The target is a transcriptional regulator of the ArsR family, a group of DNA-binding proteins. The site addressed here combines an exposed β-strand edge with a neighbouring helical surface.

Target sequence: MSATNSDARNRGWQNDDPIDPQAVLAALDDDACRAILEATAEESLTATEVSEKCDIPMSTAYRKVEMLTEAELVDEQVRINTSGKHATEYRKSFDDVLVSVADEGIEIEMTTPETDSGSGYSSTPAVADD

The starting design, a 90-residue minibinder: SLPREKLLEIRDANGELRDYEPGNFSFGFNIRLTIYDFDKYSEEDRELMFRAIRAMAKLVAAVYANDPERQRRRLREFAEISREVRRELQ

Here is the predicted structure of the unmutated complex.
């Protein structure tokens, strides 16, 4: 089920379209996208903070976080600063990406690290606050 | 840090690790690329991983283009990276 099923952005019966393998691989092959994934691995950053930490122009930061979000490689959440204003912040959403190429097609799976493969680091529910 | 042998795997349709032979390409193979957290790789291993990602991206594009000759070429390129990684482990 969709990680954002309480959002109204996609009113379909399934809230998650299939992940586009080309989008995922293009983002992982992009220097700026990789830098953003490294910068957001342990903390959530706004696009401004991404621009500063990764030393990229603001326009690039906006385009790259959008690219990463569409590939589902980062999660979005809302930050409310001390002045009460809202900003979107981004955090790397995965630890492993598996790309499978077979006769029936191409699949993308994204996982988080587990102590064992059979035991879930799945205590992160698919909640609306993402 | 992660061992180098985990950077790149080619598995057949049954999930078994295989060396790809250039004359035996078939779309019946399952080819998997496992990409771990970037900050756990050494700088040298990150570069090898990025080469594998680029080769996989080209293979996937060839699949979507329904271009069998390009698919065979891209799979061969991907397999060369896999053999390079495996050779260094032996």
């Amino acid at each position: 089920m969709s990680a954002t099923n309480s959002d109204a952005r996609n009113r379909g019966w399934q809230n998650d379209d299939p992940i586009d393998p080309q989008a995922v691989l293009a983002a992982l092959d992009d220097d700026a996208c990789r830098a953003i994934l490294e910068a957001t691995a342990e903390e959530s950053l706004t696009a401004t903070e991404v621009s500063e930490k990764c030393d990229i122009p603001m326009s690039t930061a906006y385009r790259k976080v959008e690219m990463l979000t569409e590939a589902e490689l980062v999660d979005e959440q809302v930050r409310i600063n001390t002045s009460g204003k809202h900003a979107t912040e981004y955090r790397k959403s995965f630890d492993d990406v598996l790309v499978s190429v077979a006769d029936e097609g191409i699949e993308i799976e994204m996982t988080t690290p587990e102590t064992d493969s059979g035991s879930g680091y799945s205590s992160t529910p698919a909640v609306a606050d993402d | 840090s992660l061992p180098r042998e985990k950077l790149l795997e080619i598995r057949d349709a049954n999930g078994e690790l295989r060396d790809y032979e250039p004359g035996n390409f078939s779309f019946g193979f399952n080819i998997r690329l496992t990409i771990y957290d970037f900050d756990k790789y050494s700088e040298e291993d990150r570069e090898l991983m990025f080469r594998a990602i680029r080769a996989m991206a080209k293979l996937v594009a060839a699949v979507y283009a329904n271009d069998p000759e390009r698919q065979r070429r891209r799979l061969r390129e991907f397999a060369e990276i896999s053999r390079e990684v495996r050779r260094e482990l032996q």

The target's helical surface includes Gln22, Leu25, Leu28, Asp29, Arg34 and Glu38, while its strands contribute Val97, Leu98, Val99, Val101 and Ile106. In the starting design, the binder's second strand paired with the target's strand edge, with binder Ile31, Leu33 and Ile35 making backbone hydrogen bonds to target Val101, Val99 and Val97, respectively. The binder's first helix lay alongside, reaching from target Arg34 to Ile106.

All structures and binding outcomes described here come from computation, and none was measured in an experiment. Each design was made from the current lead, meaning the best design up to that point, and was compared with it.

## Design 1: Ala57→Lys

With Ala57→Lys, predicted binding was stronger than for the starting design. Position 57 sits in the binder's first helix, where alanine had only grazed target Leu25. Lysine lay against both Leu25 and Asp29 and formed a salt bridge with the latter.

Lysine has a hydrocarbon stem and a positively charged tip, which probably suited a spot where a nonpolar residue adjoins an acidic one. A backbone hydrogen bond from binder Gly28 to target Asp103 was lost, but the design still became the current lead, and Lys57 was carried forward.

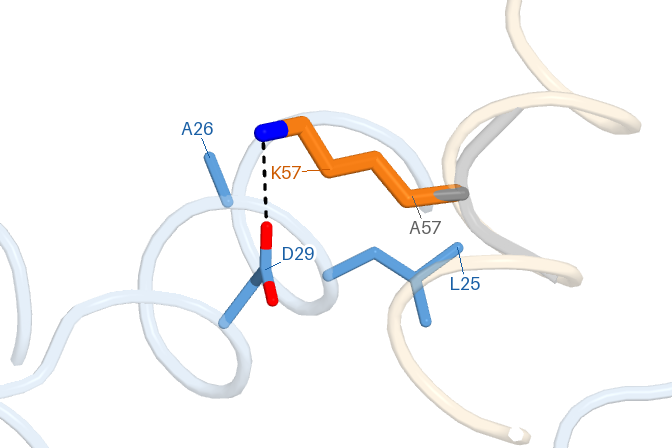
Ala57→Lys, with the old side chain in gray, the new one in orange, and target Leu25, Ala26 and Asp29 in blue. Here and below, any dashes link polar atoms that lie close in one sampled model; the description keeps to bonds found in a majority of the models.

## Design 2: Tyr64→Trp

Tyr64→Trp weakened predicted binding. Farther along the same helix, tyrosine had rested against target Gln22 and Ile106, and tryptophan met the same two residues. Elsewhere, binder Ile35 gained a contact with target Leu28.

These contacts do not explain the decline. The larger double ring may have fitted less comfortably, or the tyrosine hydroxyl may have been better suited to the partly polar surroundings. Tyr64 stayed.

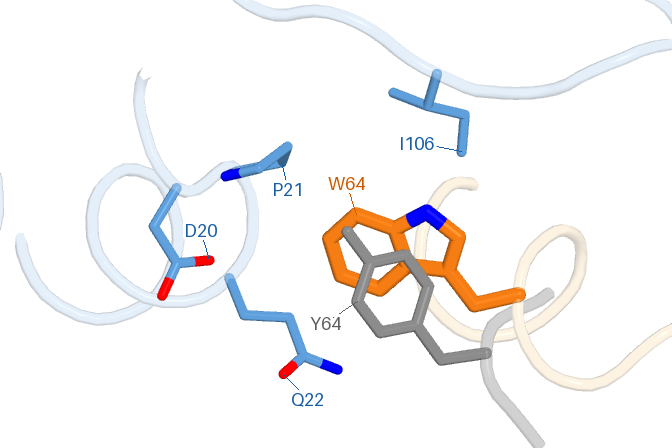
Tyr64→Trp beside target Asp20, Pro21, Gln22 and Ile106.

## Design 3: Arg54→Tyr + Val60→Phe

Predicted binding was far weaker after Arg54→Tyr + Val60→Phe. In the current lead's first helix, Arg54 had formed a salt bridge with target Asp29, despite lying near the like charge of target Arg34, and Val60 had nestled against target Leu25 and Ile106. The variant could not be placed reliably on the target, so there were no new contacts to interpret.

Tyrosine cannot supply the lost positive charge, and phenylalanine may have been too bulky for the valine's space. Either swap or both could have been responsible, and neither was kept.

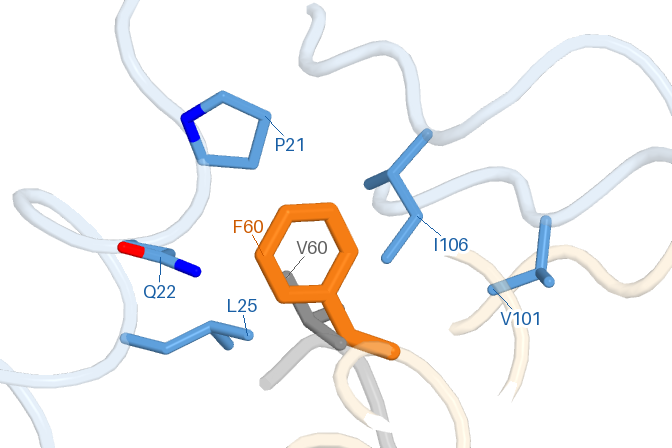
Val60→Phe among target Pro21, Gln22, Leu25, Val101 and Ile106.

## Design 4: Ile35→Lys + Lys57→Ile

The pair Ile35→Lys + Lys57→Ile made predicted binding much weaker. Binder Ile35 had paired through its backbone with target Val97, while Lys57 had touched target Leu25 and bridged to Asp29. No dependable bound arrangement emerged for the variant.

Lysine can make the same backbone bonds as isoleucine, but at position 35 it would bring a charge close to the target's nonpolar Leu28 and Val97. Isoleucine at 57 would give up the salt bridge. Both are plausible costs that this design could not separate, and the current lead was unchanged.

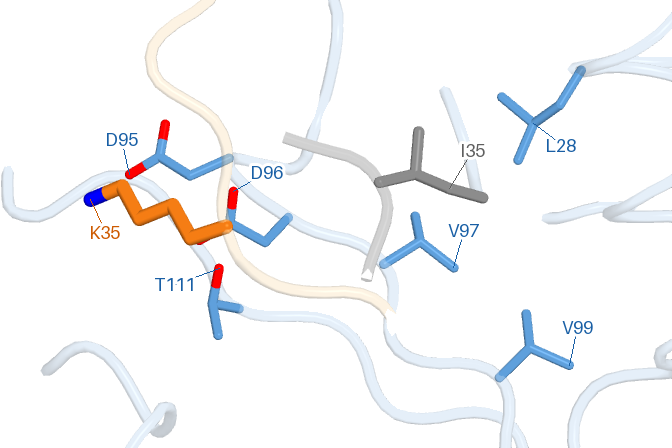
Ile35→Lys laid onto the earlier design's pose, near target Leu28, Asp95, Asp96, Val97 and Val99.

## Design 5: Tyr36→Trp + Lys57→His

Tyr36→Trp + Lys57→His left predicted binding about the same. In the loop after the binder's second strand, Tyr36 had brushed target Asp95 and Asp96, and tryptophan brushed only Asp95. Histidine at 57 contacted target Leu25, Ala26 and Asp29, with a hydrogen bond to Asp29 replacing the salt bridge.

This suggests that a side chain able to cover Leu25 and hydrogen-bond to Asp29 can stand in for lysine, although the two swaps might have offset each other. Neither was carried forward.

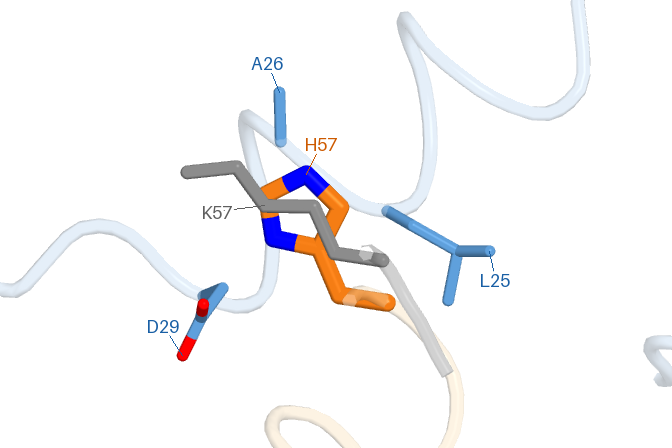
Lys57→His facing target Leu25, Ala26 and Asp29.

## Design 6: Met56→Phe

Met56→Phe gave weaker predicted binding. From the binder's first helix, methionine had reached a hydrophobic patch made of target Leu25, Val99 and Val101. Phenylalanine touched all three as well, so the list of partners does not account for the difference.

Shape is a possible reason. Methionine is slender and flexible enough to follow an uneven surface, whereas phenylalanine has to fit a rigid, flat ring. The current lead kept Met56.

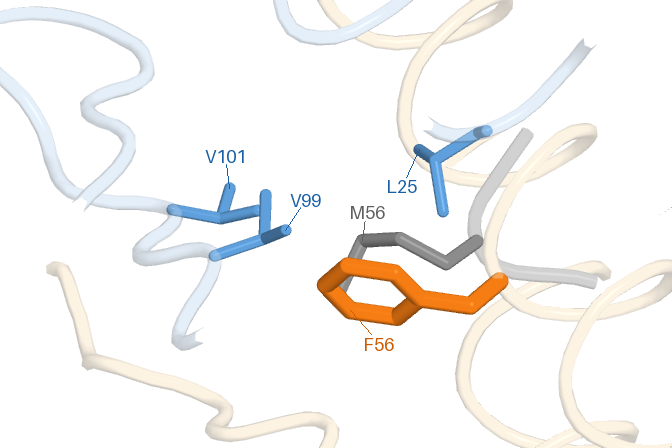
Met56→Phe with target Leu25, Val99 and Val101.

## Design 7: Phe38→Tyr

Predicted binding was essentially unchanged by Phe38→Tyr. The binder's loop phenylalanine had leaned on target Arg34, Leu37 and Glu38, while tyrosine retained only the Glu38 contact.

Losing two partners at no clear cost suggests that the exact packing here mattered little. Two of the three neighbours are charged, which may also have made an added hydroxyl easy to accommodate. The swap was not adopted.

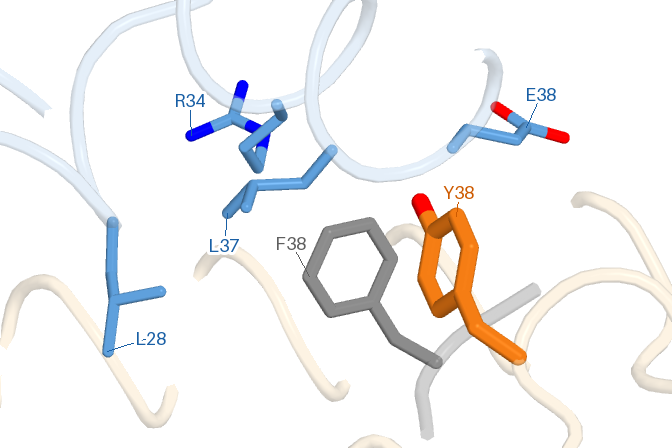
Phe38→Tyr near target Leu28, Arg34, Leu37 and Glu38.

## Design 8: Phe50→Leu

After Phe50→Leu, predicted binding was comparable to that of the current lead. Both side chains, projecting from the binder's first helix, lay against target Arg34. In the binder's strand, Thr34 picked up a contact with target Asp96, and Ile35 one with target Leu28.

An aromatic ring can interact favorably with arginine, but it did not appear essential here. Leucine may have covered the arginine well enough, or the added strand contacts may have compensated. Phe50 remained.

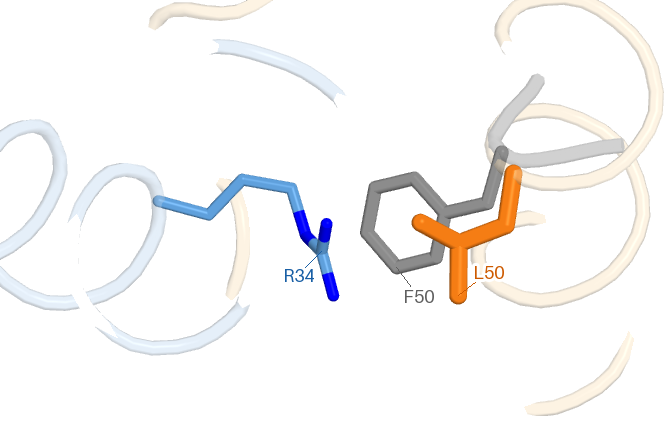
Phe50→Leu next to target Arg34.

## Design 9: Arg32→Ile + Phe38→Pro

Arg32→Ile + Phe38→Pro made no clear difference to predicted binding. On the binder's second strand, Arg32 had made only glancing contact with target Leu98, Val99 and Ser100, whereas isoleucine settled against Leu98. In the loop, proline gave up phenylalanine's packing with target Arg34, Leu37 and Glu38, leaving just a light touch on Glu38.

Isoleucine suits both a β-strand and a leucine neighbour, so a gain at 32 could have balanced a loss at 38. Both positions could equally have been tolerant. The pair was set aside.

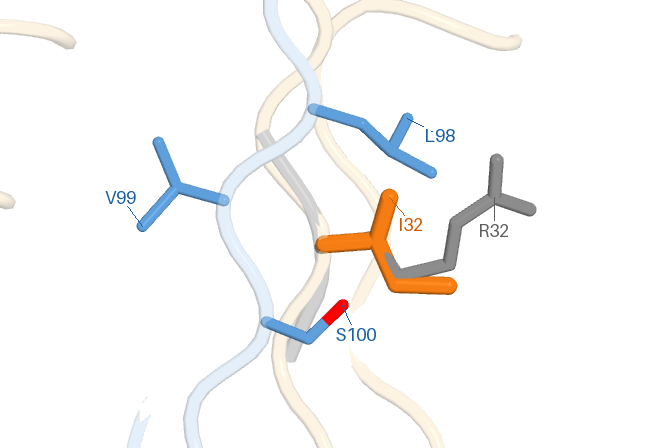
Arg32→Ile across from target Leu98, Val99 and Ser100.

## Design 10: Val60→Tyr

Val60→Tyr weakened predicted binding sharply. The binder's valine had fitted against target Leu25 and Ile106, and with tyrosine there the complex could no longer be modelled with confidence.

A large ring ending in a hydroxyl probably could not be accommodated in this compact, nonpolar space. That makes crowding by Phe60 a credible contributor in design 3, though it does not clear the other swap made there. Val60 was retained.

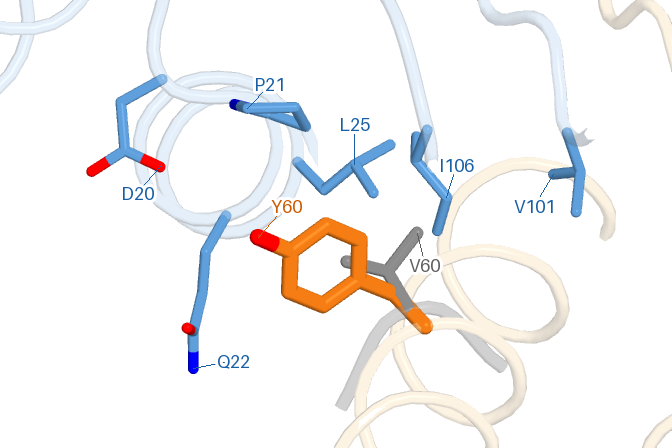
Val60→Tyr amid target Asp20, Pro21, Gln22, Leu25, Val101 and Ile106.

## Design 11: Val60→Asn

With Val60→Asn, predicted binding was again far weaker. In place of valine's contacts with target Leu25 and Ile106, there was no trustworthy placement of the binder to examine.

Asparagine is close to valine in size, so bulk is an unlikely explanation. Its amide would have to shed water to sit against side chains that offer no hydrogen bonds in return. Together, the variants at 60 suggest a need for a side chain that is both small and hydrophobic, and the current lead kept its valine.

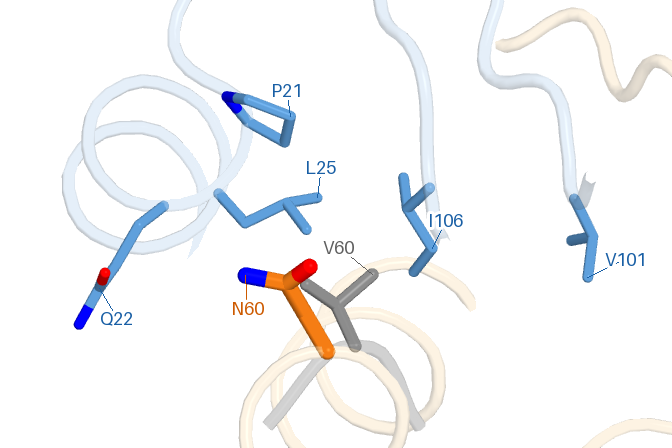
Val60→Asn with target Pro21, Gln22, Leu25, Val101 and Ile106.

## Design 12: Met56→Glu

Met56→Glu produced much weaker predicted binding. The binder's methionine had covered target Leu25, Val99 and Val101, while the glutamate variant's position on the target was too uncertain to yield contacts.

Glutamate is also unbranched and flexible, but burying its charge among three nonpolar side chains would probably be costly. Set beside the milder loss with phenylalanine, this suggests that position 56 needed hydrophobicity first and a suitable shape second. The swap was dropped.

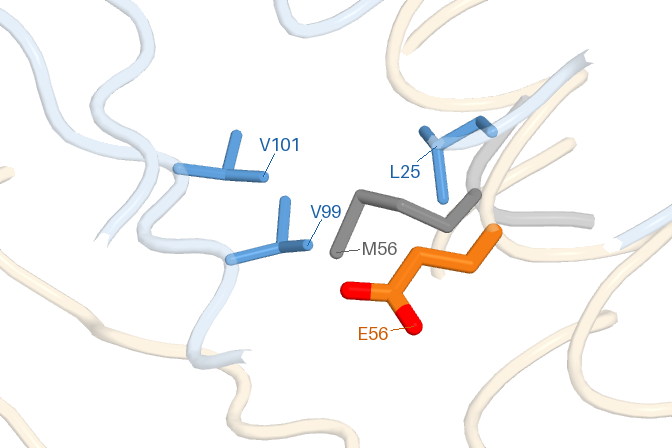
Met56→Glu beside target Leu25, Val99 and Val101.

## Design 13: Lys57→Gly

Predicted binding became far weaker with Lys57→Gly. Lysine's packing against target Leu25 and Asp29 and its salt bridge to Asp29 gave way to a marginal contact with Leu25.

The result agreed with design 1 in pointing to the value of a side chain that reaches Asp29. Glycine also tends to destabilize helices, which may have added to the loss. Lys57 stayed in the current lead.

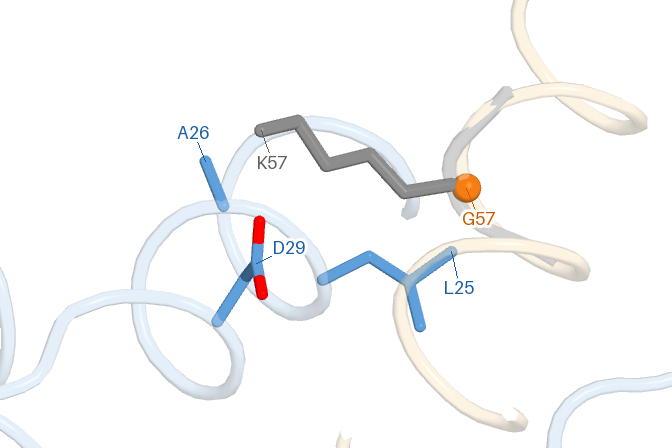
Lys57→Gly opposite target Leu25, Ala26 and Asp29.

## Design 14: Val63→Tyr

Val63→Tyr held predicted binding at about the same level. Valine, in the binder's first helix, had contacted target Ile106, and tyrosine reached both Ile106 and Val101. Binder Phe27 also came against target Asp103, and Gly28 regained its backbone hydrogen bond to that residue.

The additional contacts brought no clear benefit, and the swap was not kept. Still, the substitution that was so damaging at 60 was tolerated one helical turn away, presumably because position 63 had more room.

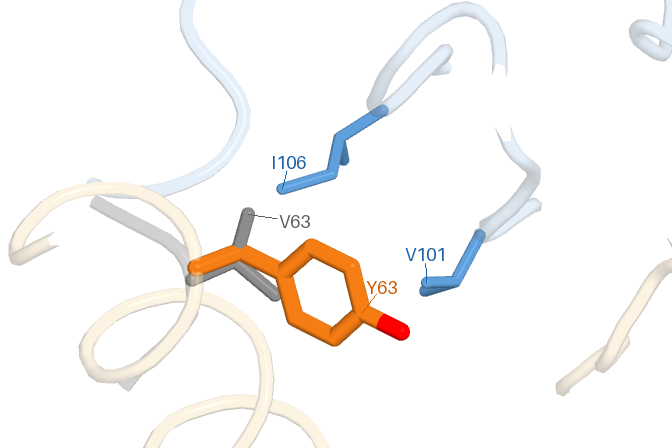
Val63→Tyr alongside target Val101 and Ile106.

## Design 15: Ser26→Gly + Asp39→Ala

Ser26→Gly + Asp39→Ala strengthened predicted binding. Both positions lie in binder loops. Ser26 had made no consistent contact with the target, and glycine only skimmed target Asp103. Asp39 had lightly touched target Glu38 and Ala41, and alanine kept a faint contact with Glu38.

Such sparse contacts do not explain the gain. Removing a negative charge may have eased repulsion from target Glu38 and from Glu42, which lay close to Asp39 in the starting design. Glycine may also have let its loop bend more easily. Neither swap was tested alone, and both passed into the new current lead alongside Lys57.

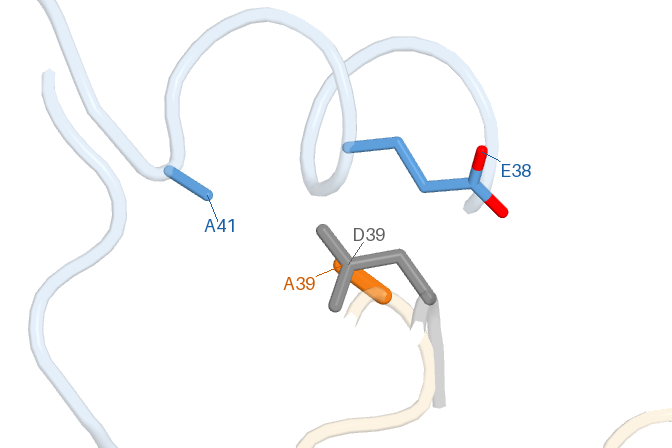
Asp39→Ala near target Glu38 and Ala41.

## Design 16: Ile31→Val

Ile31→Val gave stronger predicted binding than the current lead. At this position in the binder's second strand, both residues made the same backbone hydrogen bonding with target Val101, so the contacts leave the gain unexplained.

Valine keeps the β-branched shape that favors strands while being one carbon smaller, which may have let the paired strands settle more comfortably. The swap was kept.

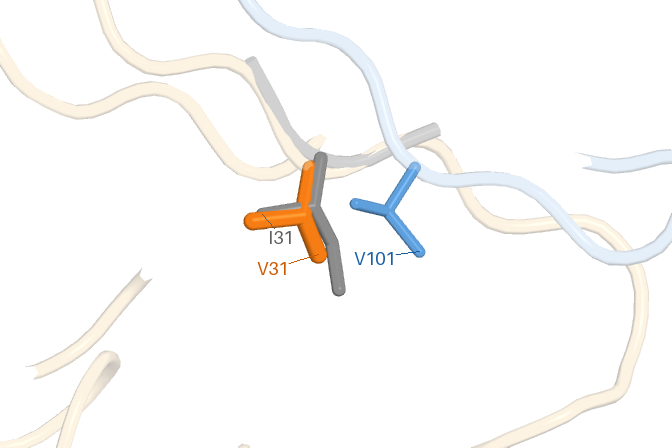
Ile31→Val next to target Val101.

## What this target wants from a binder

The best design overall was design 16, carrying Ser26→Gly + Ile31→Val + Asp39→Ala + Ala57→Lys. Its predicted binding was far stronger than that of the starting design, and its interface was modelled with confidence.

Final sequence: SLPREKLLEIRDANGELRDYEPGNFGFGFNVRLTIYDFAKYSEEDRELMFRAIRAMKKLVAAVYANDPERQRRRLREFAEISREVRRELQ

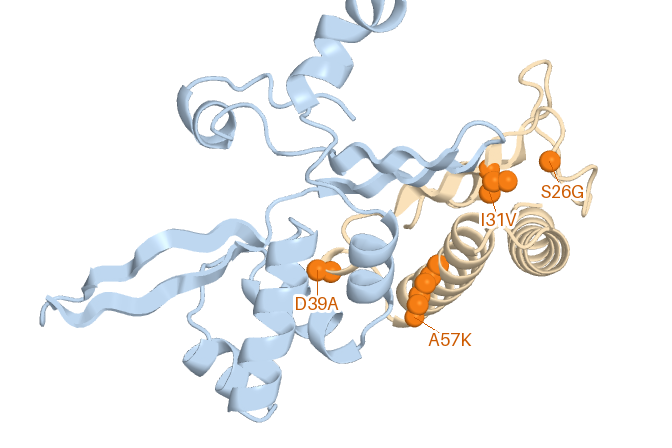
The whole final complex, with the target in pale blue, the binder in pale orange, and side chains that differ from the start as orange spheres.

The predictions favor a binder that pairs a strand with the target's exposed edge and lays a helix over the adjacent hydrophobic patch. In the final model, binder Val31, Leu33, Ile35 and Asp37 made backbone hydrogen bonds with target Val101, Val99, Val97 and Asp95, respectively. Nonpolar side chains appear to suit the first three positions, with valine preferred to isoleucine at 31.

On the helix, the predictions favor a flexible hydrophobic residue at 56 and a small hydrophobic one at 60, together covering target Leu25, Val99, Val101 and Ile106. Position 57 is best served by a side chain such as lysine that can lie against Leu25 and offer a polar partner to Asp29, and tyrosine is preferred to tryptophan at 64. Around this core, the final model had salt bridges from binder Arg54, Arg46 and Asp37 to target Asp29, Glu38 and Lys92, respectively, although their individual contributions were not isolated.

Binder positions 32, 36, 38, 50 and 63 appeared more forgiving of the swaps tried. The predictions argue against aromatic or polar residues at 60, a rigid ring or a negative charge at 56, and glycine at 57. More tentatively, because the evidence came from paired swaps, they also argue against lysine at 35 and an acidic residue at 39.